The target is the divalent-cation tolerance protein CutA from Anaplasma phagocytophilum.

Target sequence: MSSTLLLIYTTMPDHDSARNMSELLLREKLISCSNIINGITSMYIWNGDINTSTECIVIMKTTASLYEDIAKKIKELHPYNTPAIFSIPTHNCDPEFLKWVNSSTDRDIDC

Starting antibody Fv, numbered sequentially along each chain: VH: QVQLQESGPGLVAPSQSLSITCTVSGFSLTTSIVNWVRQPPGKGLEWLGMISGFGYITYNSALKSRLSISKDNSKSQVFLKMNSLHTDDTARYYCARLIRFGLDYWGQGTTLTVSS VL: DIVLTQSPASLSASVGETVTITCRASGNVGNFLAWYQQKQGKSPQLLVYYAKYLADGVPSRFSGSGSGTQYSLKINSLQPEDFGSYYCQHNYNFLSTFGGGTKLEIK

Predicted complex (target, then binder):
């Protein structure tokens, strides 16, 4: 019963890193698609000071059953020691889009 | 305790085939990427190829026709096969894990000598 | 294939000096550039990944920089243990090549 669309959020330091990660996850059939939002401003406190950096947001579409595999893979590709990785379950999803997500992430080795 | 260890035949005749096994521990081959690299005596490092967790494989384009990389996740083993050996294939062969687009753990390497 | 050209091929320097090794790529490698140190008879050790991040346990006297096609490894205040060979490597699109290497000798 993995019929719920899952969004996975992470940030990457630059577009090339976001693209290369997304390409591997797509080839591994871990995600159906990836949306990359370039040029975001990230702000956070580090050593008592406000720090600012430019990053990319990466939003990936997949199924709930694949989260742990995806998170593990993202950590292994990610340059940060503690990258932001989390999922957002969707409440409703268009049935034809969900069907496409499921078919795009079908990791059946024997067809 | 991440470890990689290569094992191979040591000595092989020209025109024969090489098979080297990389046995890993402390991480899972189902997610991690493993690379093969060789180093001829007194020379630099040469990348051979890689295999991903689900089995996406890339090869050094100059050697692609002679190389085959495969793995067995249940045995924690990655395999390198090379056909039609030449004396120029004499080298130390390494497997290494790719993390954050860097090879963070390497095996000790195994020496292959191609000689009559 | 992307070719990495390292300069210099060999280098001699004294303890306490600062040295810079360069790596030029024949095409954009998207900051997927790593640096390795290799001591005689040993496996290579990762120093830098993503052009500028230090691997765990690497002394802060090492630093990586660059972007696009031009990259550098800088070693401040050379120590006797820094003797060995240094290699750059790219991992763009999960394809890879190594530079030709730089042999660093300490006087």
């Amino acid at each position: 019963m993995s019929s719920t669309l899952l969004l996975i959020y992470t940030t990457m330091p630059d577009h090339d890193s976001a693209r290369n990660m997304s390409e591997l996850l797509l080839r591994e059939k871990l995600i159906s698609c990836s949306n990359i939002i370039n040029g975001i401003t990230s702000m956070y406190i580090w050593n008592g000071d406000i720090n600012t950096s430019t990053e990319c947001i990466v939003i990936m579409k997949t199924t709930a059953s694949l989260y742990e595999d995806i998170a593990k893979k993202i950590k292994e590709l990610h340059p940060y020691n503690t990258p932001a990785i989390f999922s957002i379950p969707t409440h409703n999803c268009d049935p034809e889009f969900l069907k496409w997500v499921n078919s795009s992430t079908d990791r059946d080795i024997d067809c | 305790q991440v470890q990689l260890q290569e094992s191979g035949p040591g000595l092989v005749a020209p025109s024969q085939s090489l098979s080297i096994t990389c046995t890993v521990s402390g991480f899972s081959l189902t997610t991690s990427i493993v690379n093969w690299v060789r180093q001829p005596p007194g020379k630099g490092l040469e990348w051979l190829g890689m295999i991903s967790g689900f089995g996406y494989i890339t090869y050094n384009s100059a050697l692609k026709s002679r190389l085959s990389i495969s793995k067995d996740n249940s045995k924690s083993q990655v395999f390198l096969k090379m056909n039609s050996l030449h004396t120029d294939d004499t080298a130390r062969y390494y497997c290494a894990r790719l993390i954050r687009f860097g090879l963070d753990y390497w095996g000790q390497g195994t020496t292959l000598t191609v000689s009559s | 294939d992307i070719v990495l050209t390292q300069s210099p091929a060999s280098l001699s320097a004294s303890v306490g000096e600062t040295v810079t090794i360069t790596c030029r790529a024949s095409g954009n490698v998207g900051n997927f550039l790593a640096w390795y140190q290799q001591k005689q008879g040993k496996s290579p050790q990762l120093l830098v990944y993503y052009a500028k991040y230090l691997a765990d346990g690497v002394p802060s006297r090492f630093s990586g920089s660059g972007s696009g096609t031009q990259y550098s490894l800088k070693i401040n205040s050379l120590q006797p243990e820094d003797f060995g060979s240094y290699y750059c490597q790219h991992n763009y699109n999960f394809l890879s090549t190594f530079g030709g290497g730089t042999k660093l000798e300490i006087k």

All structures and binding outcomes here come from computation rather than experiment.

Is heavy I99L+R100L a predicted downgrade from the starting sequence? In CDR-H3, I99 rests against target E76, while R100 hydrogen-bonds to target E76, H78 and N81.

Result: Yes, a large one, with no reliable pose. Leucine keeps a backbone but cannot replace arginine's side-chain hydrogen bonds, a plausible cause.

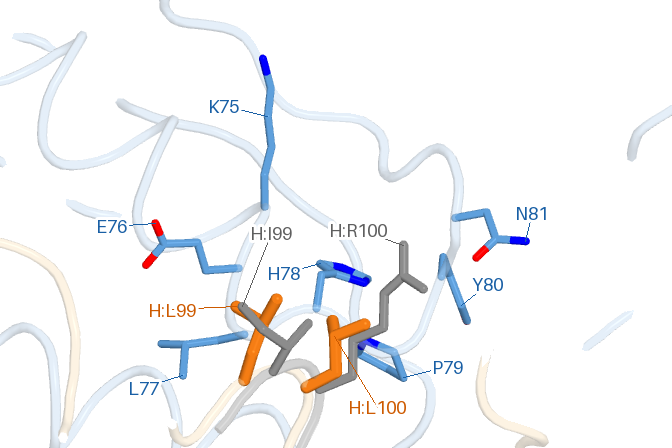
Heavy I99L+R100L near target E76, H78 and N81, with old side chains gray, new ones orange and target residues blue. Throughout, dashed lines are the polar contacts of just the one model drawn; some don't hold up in repeat predictions, and the text doesn't count them.

How does heavy G55A + light Y49M compare with the parent sequence in predicted affinity? G55 grazes target E28, and framework residue Y49 lies against target P79, hydrogen-bonding to its backbone.

Result: It falls far short, and its placement is uncertain. Methionine lacks tyrosine's ring and hydroxyl, but the two substitutions cannot be judged separately.

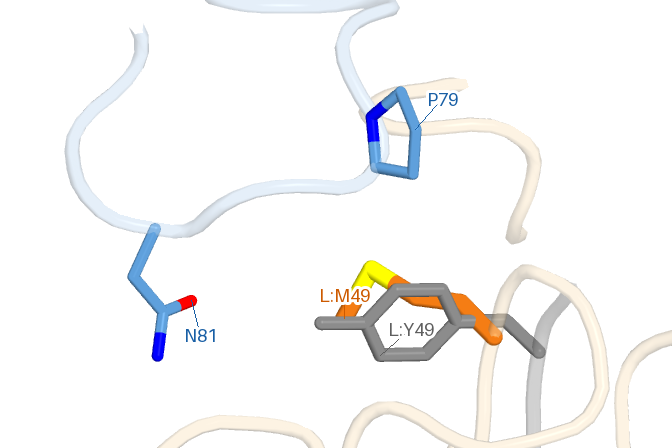
Light Y49M beside target P79 and N81.

Is heavy I33E+F101Y + light G30A a predicted upgrade? I33 brushes target L24 and L77, F101 presses on that same L77, and G30 skims target D14 and D16.

Result: No, a steep downgrade, without a dependable pose. Putting glutamate's charge beside two leucines may be the problem.

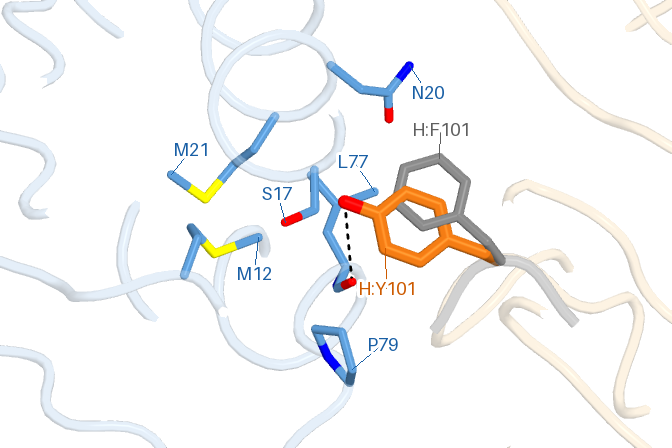
Heavy F101Y near target N20, M21 and L77.

Should heavy G53Q + light Y92R bind worse than the parent sequence? In CDR-H2, the G53 backbone hydrogen-bonds to target E28. In CDR-L3, Y92 lightly touches target D16 and N20.

Result: Yes, far worse by prediction, with no convincing fit. A backbone lying this close to the target may leave no room for glutamine.

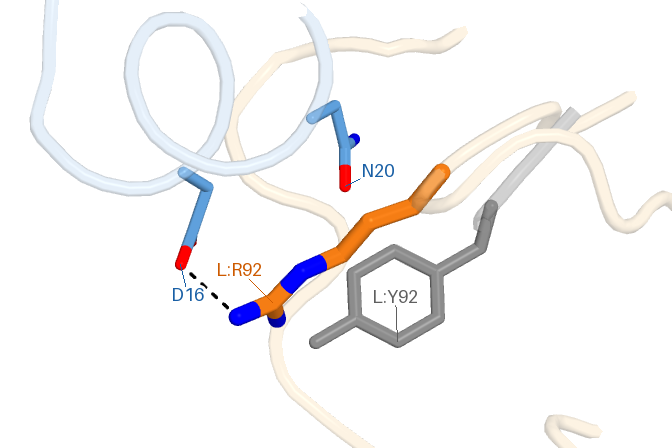
Light Y92R beside target D16 and N20.

Would heavy S32K+I99N + light N31K strengthen predicted binding? S32 hydrogen-bonds to target E76, I99 leans on the same glutamate, and N31 just reaches target D14.

Result: No, it would weaken sharply, and no clear pose emerges. Lysines near acids look attractive, but K32 may be too long, and N99 gives up a nonpolar surface.

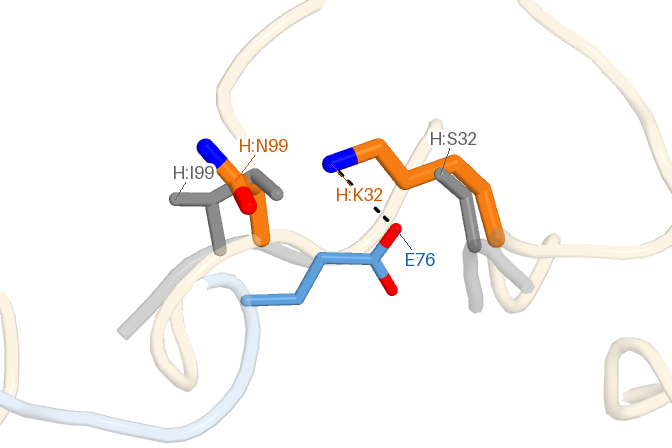
Heavy S32K+I99N around target E76.

Does heavy R100T + light Y92S+N93R count as a predicted downgrade? R100 bonds to the target's E76–N81 stretch, Y92 skims target D16 and N20, and the N93 backbone bonds to that N20.

Result: Yes, a severe one, with no trustworthy pose. Threonine probably cannot match arginine's reach, though the light substitutions may contribute.

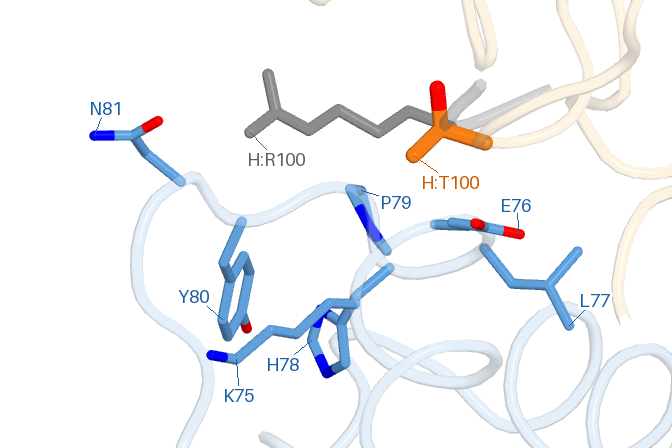
Heavy R100T near target E76, H78 and N81.

Where does light F32D+Y53W stand against the parent sequence? In CDR-L1, F32 covers target D16, S17 and N20. In CDR-L2, Y53 rests on target P79.

Result: Far below it in predicted affinity, and not reliably placed. Aspartate removes a broad ring and brings negative charge toward target D16, likely a poor trade.

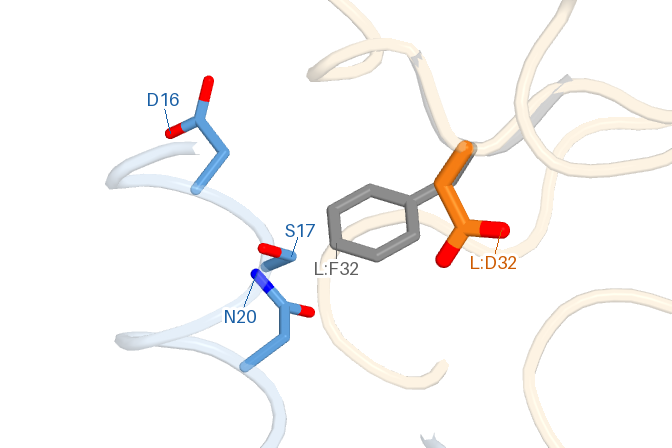
Light F32D, overlaid on the parent's pose, with target D16, S17 and N20.

Is heavy I33N+F54E+F101I an upgrade for modelled binding? I33 and F101 sit by target L77. F54 lies against target E28 and R107, its backbone bonding to E28.

Result: No, a major downgrade, with the pose unresolved. The new glutamate may repel target E28, while the other substitutions shrink the nonpolar surface facing target L77.

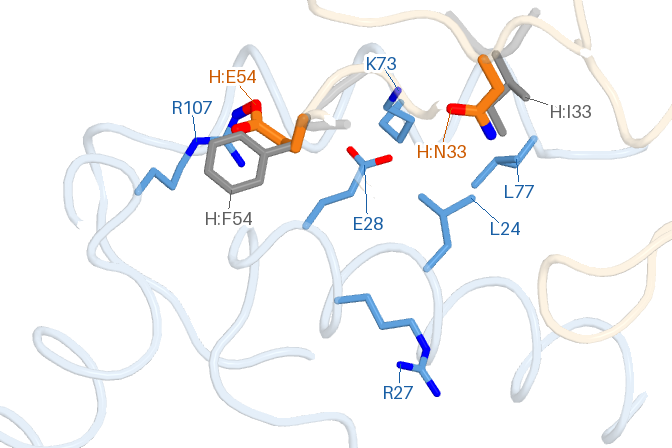
Heavy I33N+F54E near target L24, E28, L77 and R107.

Is heavy G55D+I99L+F101W expected to bind worse than the parent sequence? G55 is just within reach of target E28, I99 meets target E76, and F101 meets target L77.

Result: No, it should bind far better, and it becomes the parent sequence. W101 keeps target L77, adds packing against target N20 and hydrogen-bonds to the L77 backbone. D55 and L99 make much the same contacts as before. Elsewhere, heavy F54 and Y56 gain target L30 and L24, and light N28 bonds to target D16, while light Y49 loses its hold on target P79 and heavy R100 its packing on target N81.

Tryptophan's larger ring and NH donor offer the likeliest explanation, though no variant isolates it. Since I99L is tolerated here, R100L looks more responsible for the first variant's loss.

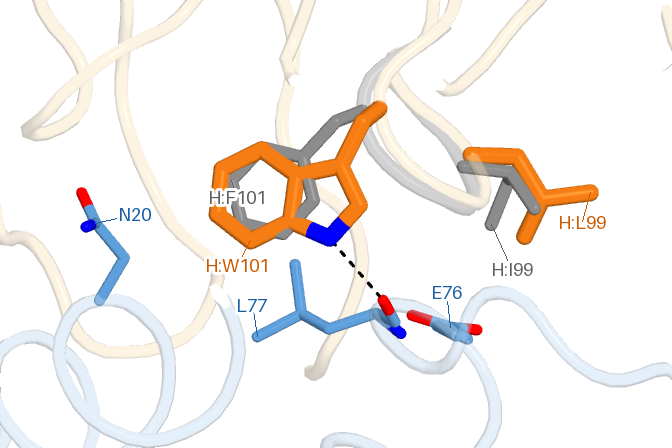
Heavy I99L+F101W with target N20, E76 and L77.

Would heavy F54R+D55G make predicted binding stronger? F54 now contacts target E28, L30, D69, K73 and R107, while D55 only grazes E28.

Result: No, it would stay about the same, so the parent sequence stands. R54 keeps target E28 and L30 and forms a salt bridge with target D69, but loses K73 and R107. The new charge pairing may offset the lost packing, and aspartate at heavy 55 appears dispensable.

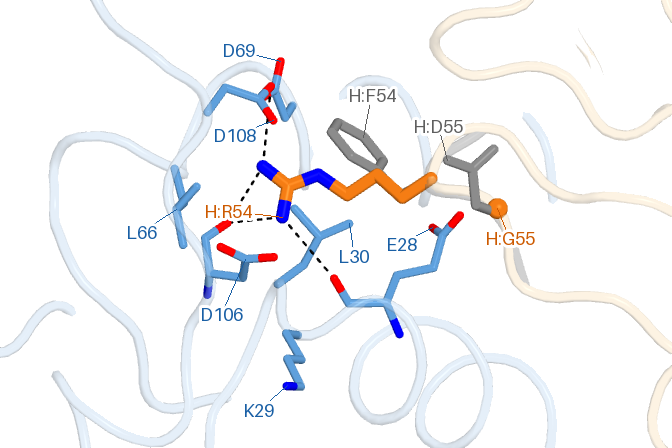
Heavy F54R+D55G near target E28, L30 and D69.

Should heavy G53K + light Y53T be considered a downgrade? Heavy G53 supplies its backbone bond to target E28, and light Y53 now only skims target P79 and Y80.

Result: Yes, a large predicted downgrade, with no settled pose. Lysine could complement target E28, but crowding may outweigh charge here.

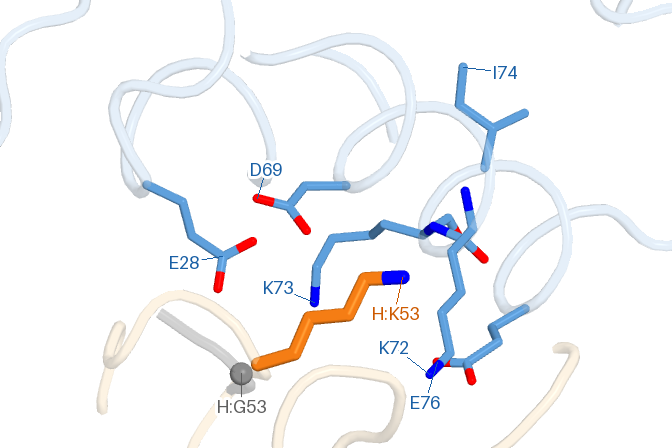
Heavy G53K, overlaid on the parent's pose, near target E28, K73 and E76.

How does heavy D55G+Y56F+R100G compare with the parent sequence? D55 brushes target E28, Y56 lies across target L24 and R27 and hydrogen-bonds to R27, and R100 engages target E76, H78 and N81.

Result: Its predicted affinity falls far short, and its position is unclear. D55G was tolerated earlier, so suspicion falls on losing the tyrosine hydroxyl, the arginine side chain or both.

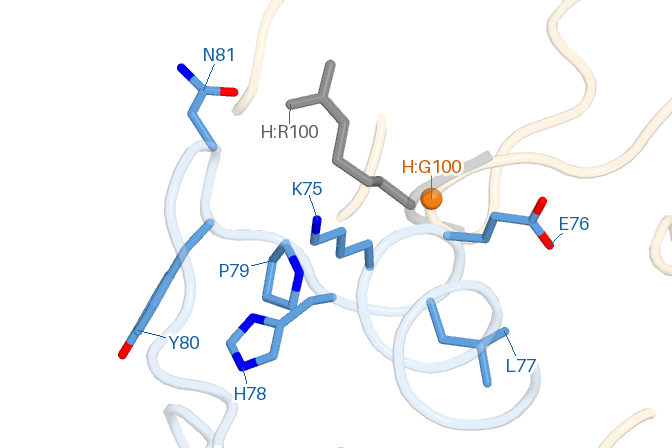
Heavy R100G beside target E76, H78 and N81.

Is heavy T31I + light Y49A a predicted upgrade? In CDR-H1, T31 nestles against target K72 and E76 and makes a backbone bond to target K73. Y49 has only glancing contact with target P79 and N81.

Result: No, a large downgrade. I31 keeps threonine's contacts, while A49 has no lasting ones. Heavy F54 loses target L30, and heavy Y56 loses target L24 and its bond to R27, although heavy R100 and light Y53 gain packing. The contacts do not clearly explain so large a drop.

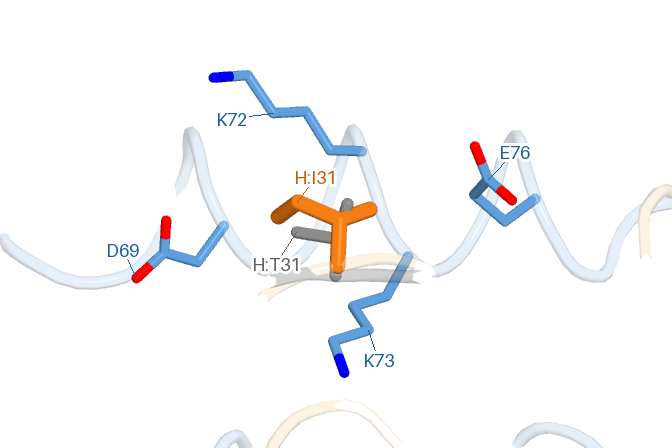
Heavy T31I among target D69, K72, K73 and E76.

Should heavy G53S + light Y92S bind worse than the parent sequence? G53 holds target E28 through its backbone, and Y92 now rests on target D16 and hydrogen-bonds to D16 and R19.

Result: Yes, much worse by prediction, with no credible pose. Even serine may crowd heavy 53, and at light 92 it probably cannot reach tyrosine's partners.

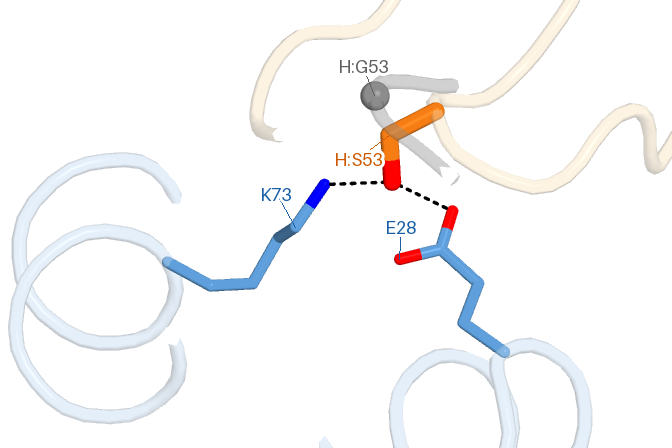
Heavy G53S near target E28 and K73.

Would heavy S32A + light A51T strengthen predicted binding? S32 hydrogen-bonds to target E76, while A51 in CDR-L2 makes no consistent target contact.

Result: Yes, it would get stronger, and both substitutions are kept. A32 only brushes target E76, and T51 still makes no regular contact. Heavy T31 gains packing on target K73, and heavy R100 on target N81. Serine's hydrogen bond seems unnecessary. The gain may come from subtle loop adjustments, but neither substitution can be credited alone.

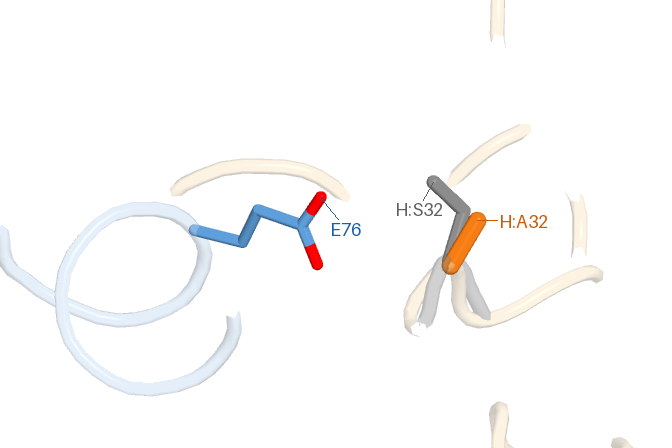
Heavy S32A beside target E76.

The best design overall carries heavy S32A+G55D+I99L+F101W + light A51T. It has a confidently modelled interface and is predicted to bind far better than the start.

Final sequence: VH: QVQLQESGPGLVAPSQSLSITCTVSGFSLTTAIVNWVRQPPGKGLEWLGMISGFDYITYNSALKSRLSISKDNSKSQVFLKMNSLHTDDTARYYCARLLRWGLDYWGQGTTLTVSS VL: DIVLTQSPASLSASVGETVTITCRASGNVGNFLAWYQQKQGKSPQLLVYYTKYLADGVPSRFSGSGSGTQYSLKINSLQPEDFGSYYCQHNYNFLSTFGGGTKLEIK

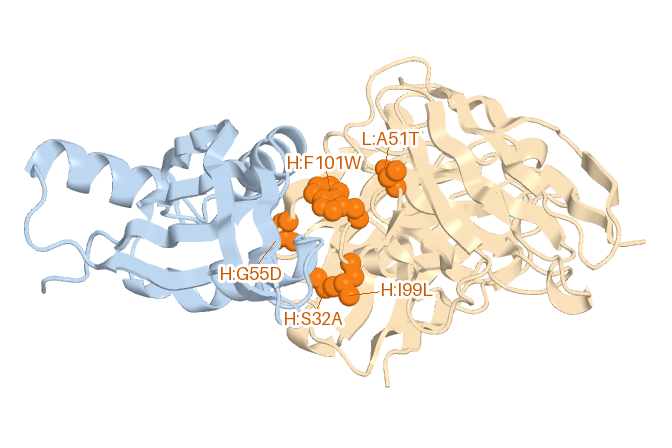
The final complex, with the target pale blue, the binder pale orange and substituted side chains as orange spheres.

For this target, the predictions favor aromatic rings on its helices: tryptophan at heavy 101 and phenylalanine at light 94 against target N20 and L77, and phenylalanine at light 32 over target D16, S17 and N20. Tyrosines add hydrogen bonds, from heavy 56 to target R27, light 50 to target D14 and light 92 to target D16.

Around target E76, they favor threonine at heavy 31, a small residue at 32, leucine at 99 and arginine at 100, which also reaches target N81. Around target E28, they favor serine at heavy 52, glycine at 53 and phenylalanine or arginine at 54.

They argue against any side chain at heavy 53, shortening heavy R100, polar residues at heavy 33, and acids at heavy 54 or light 32. Lightly touching residues such as light Y49 are not necessarily free to change, either. Every variant combines substitutions, so these preferences remain inferences.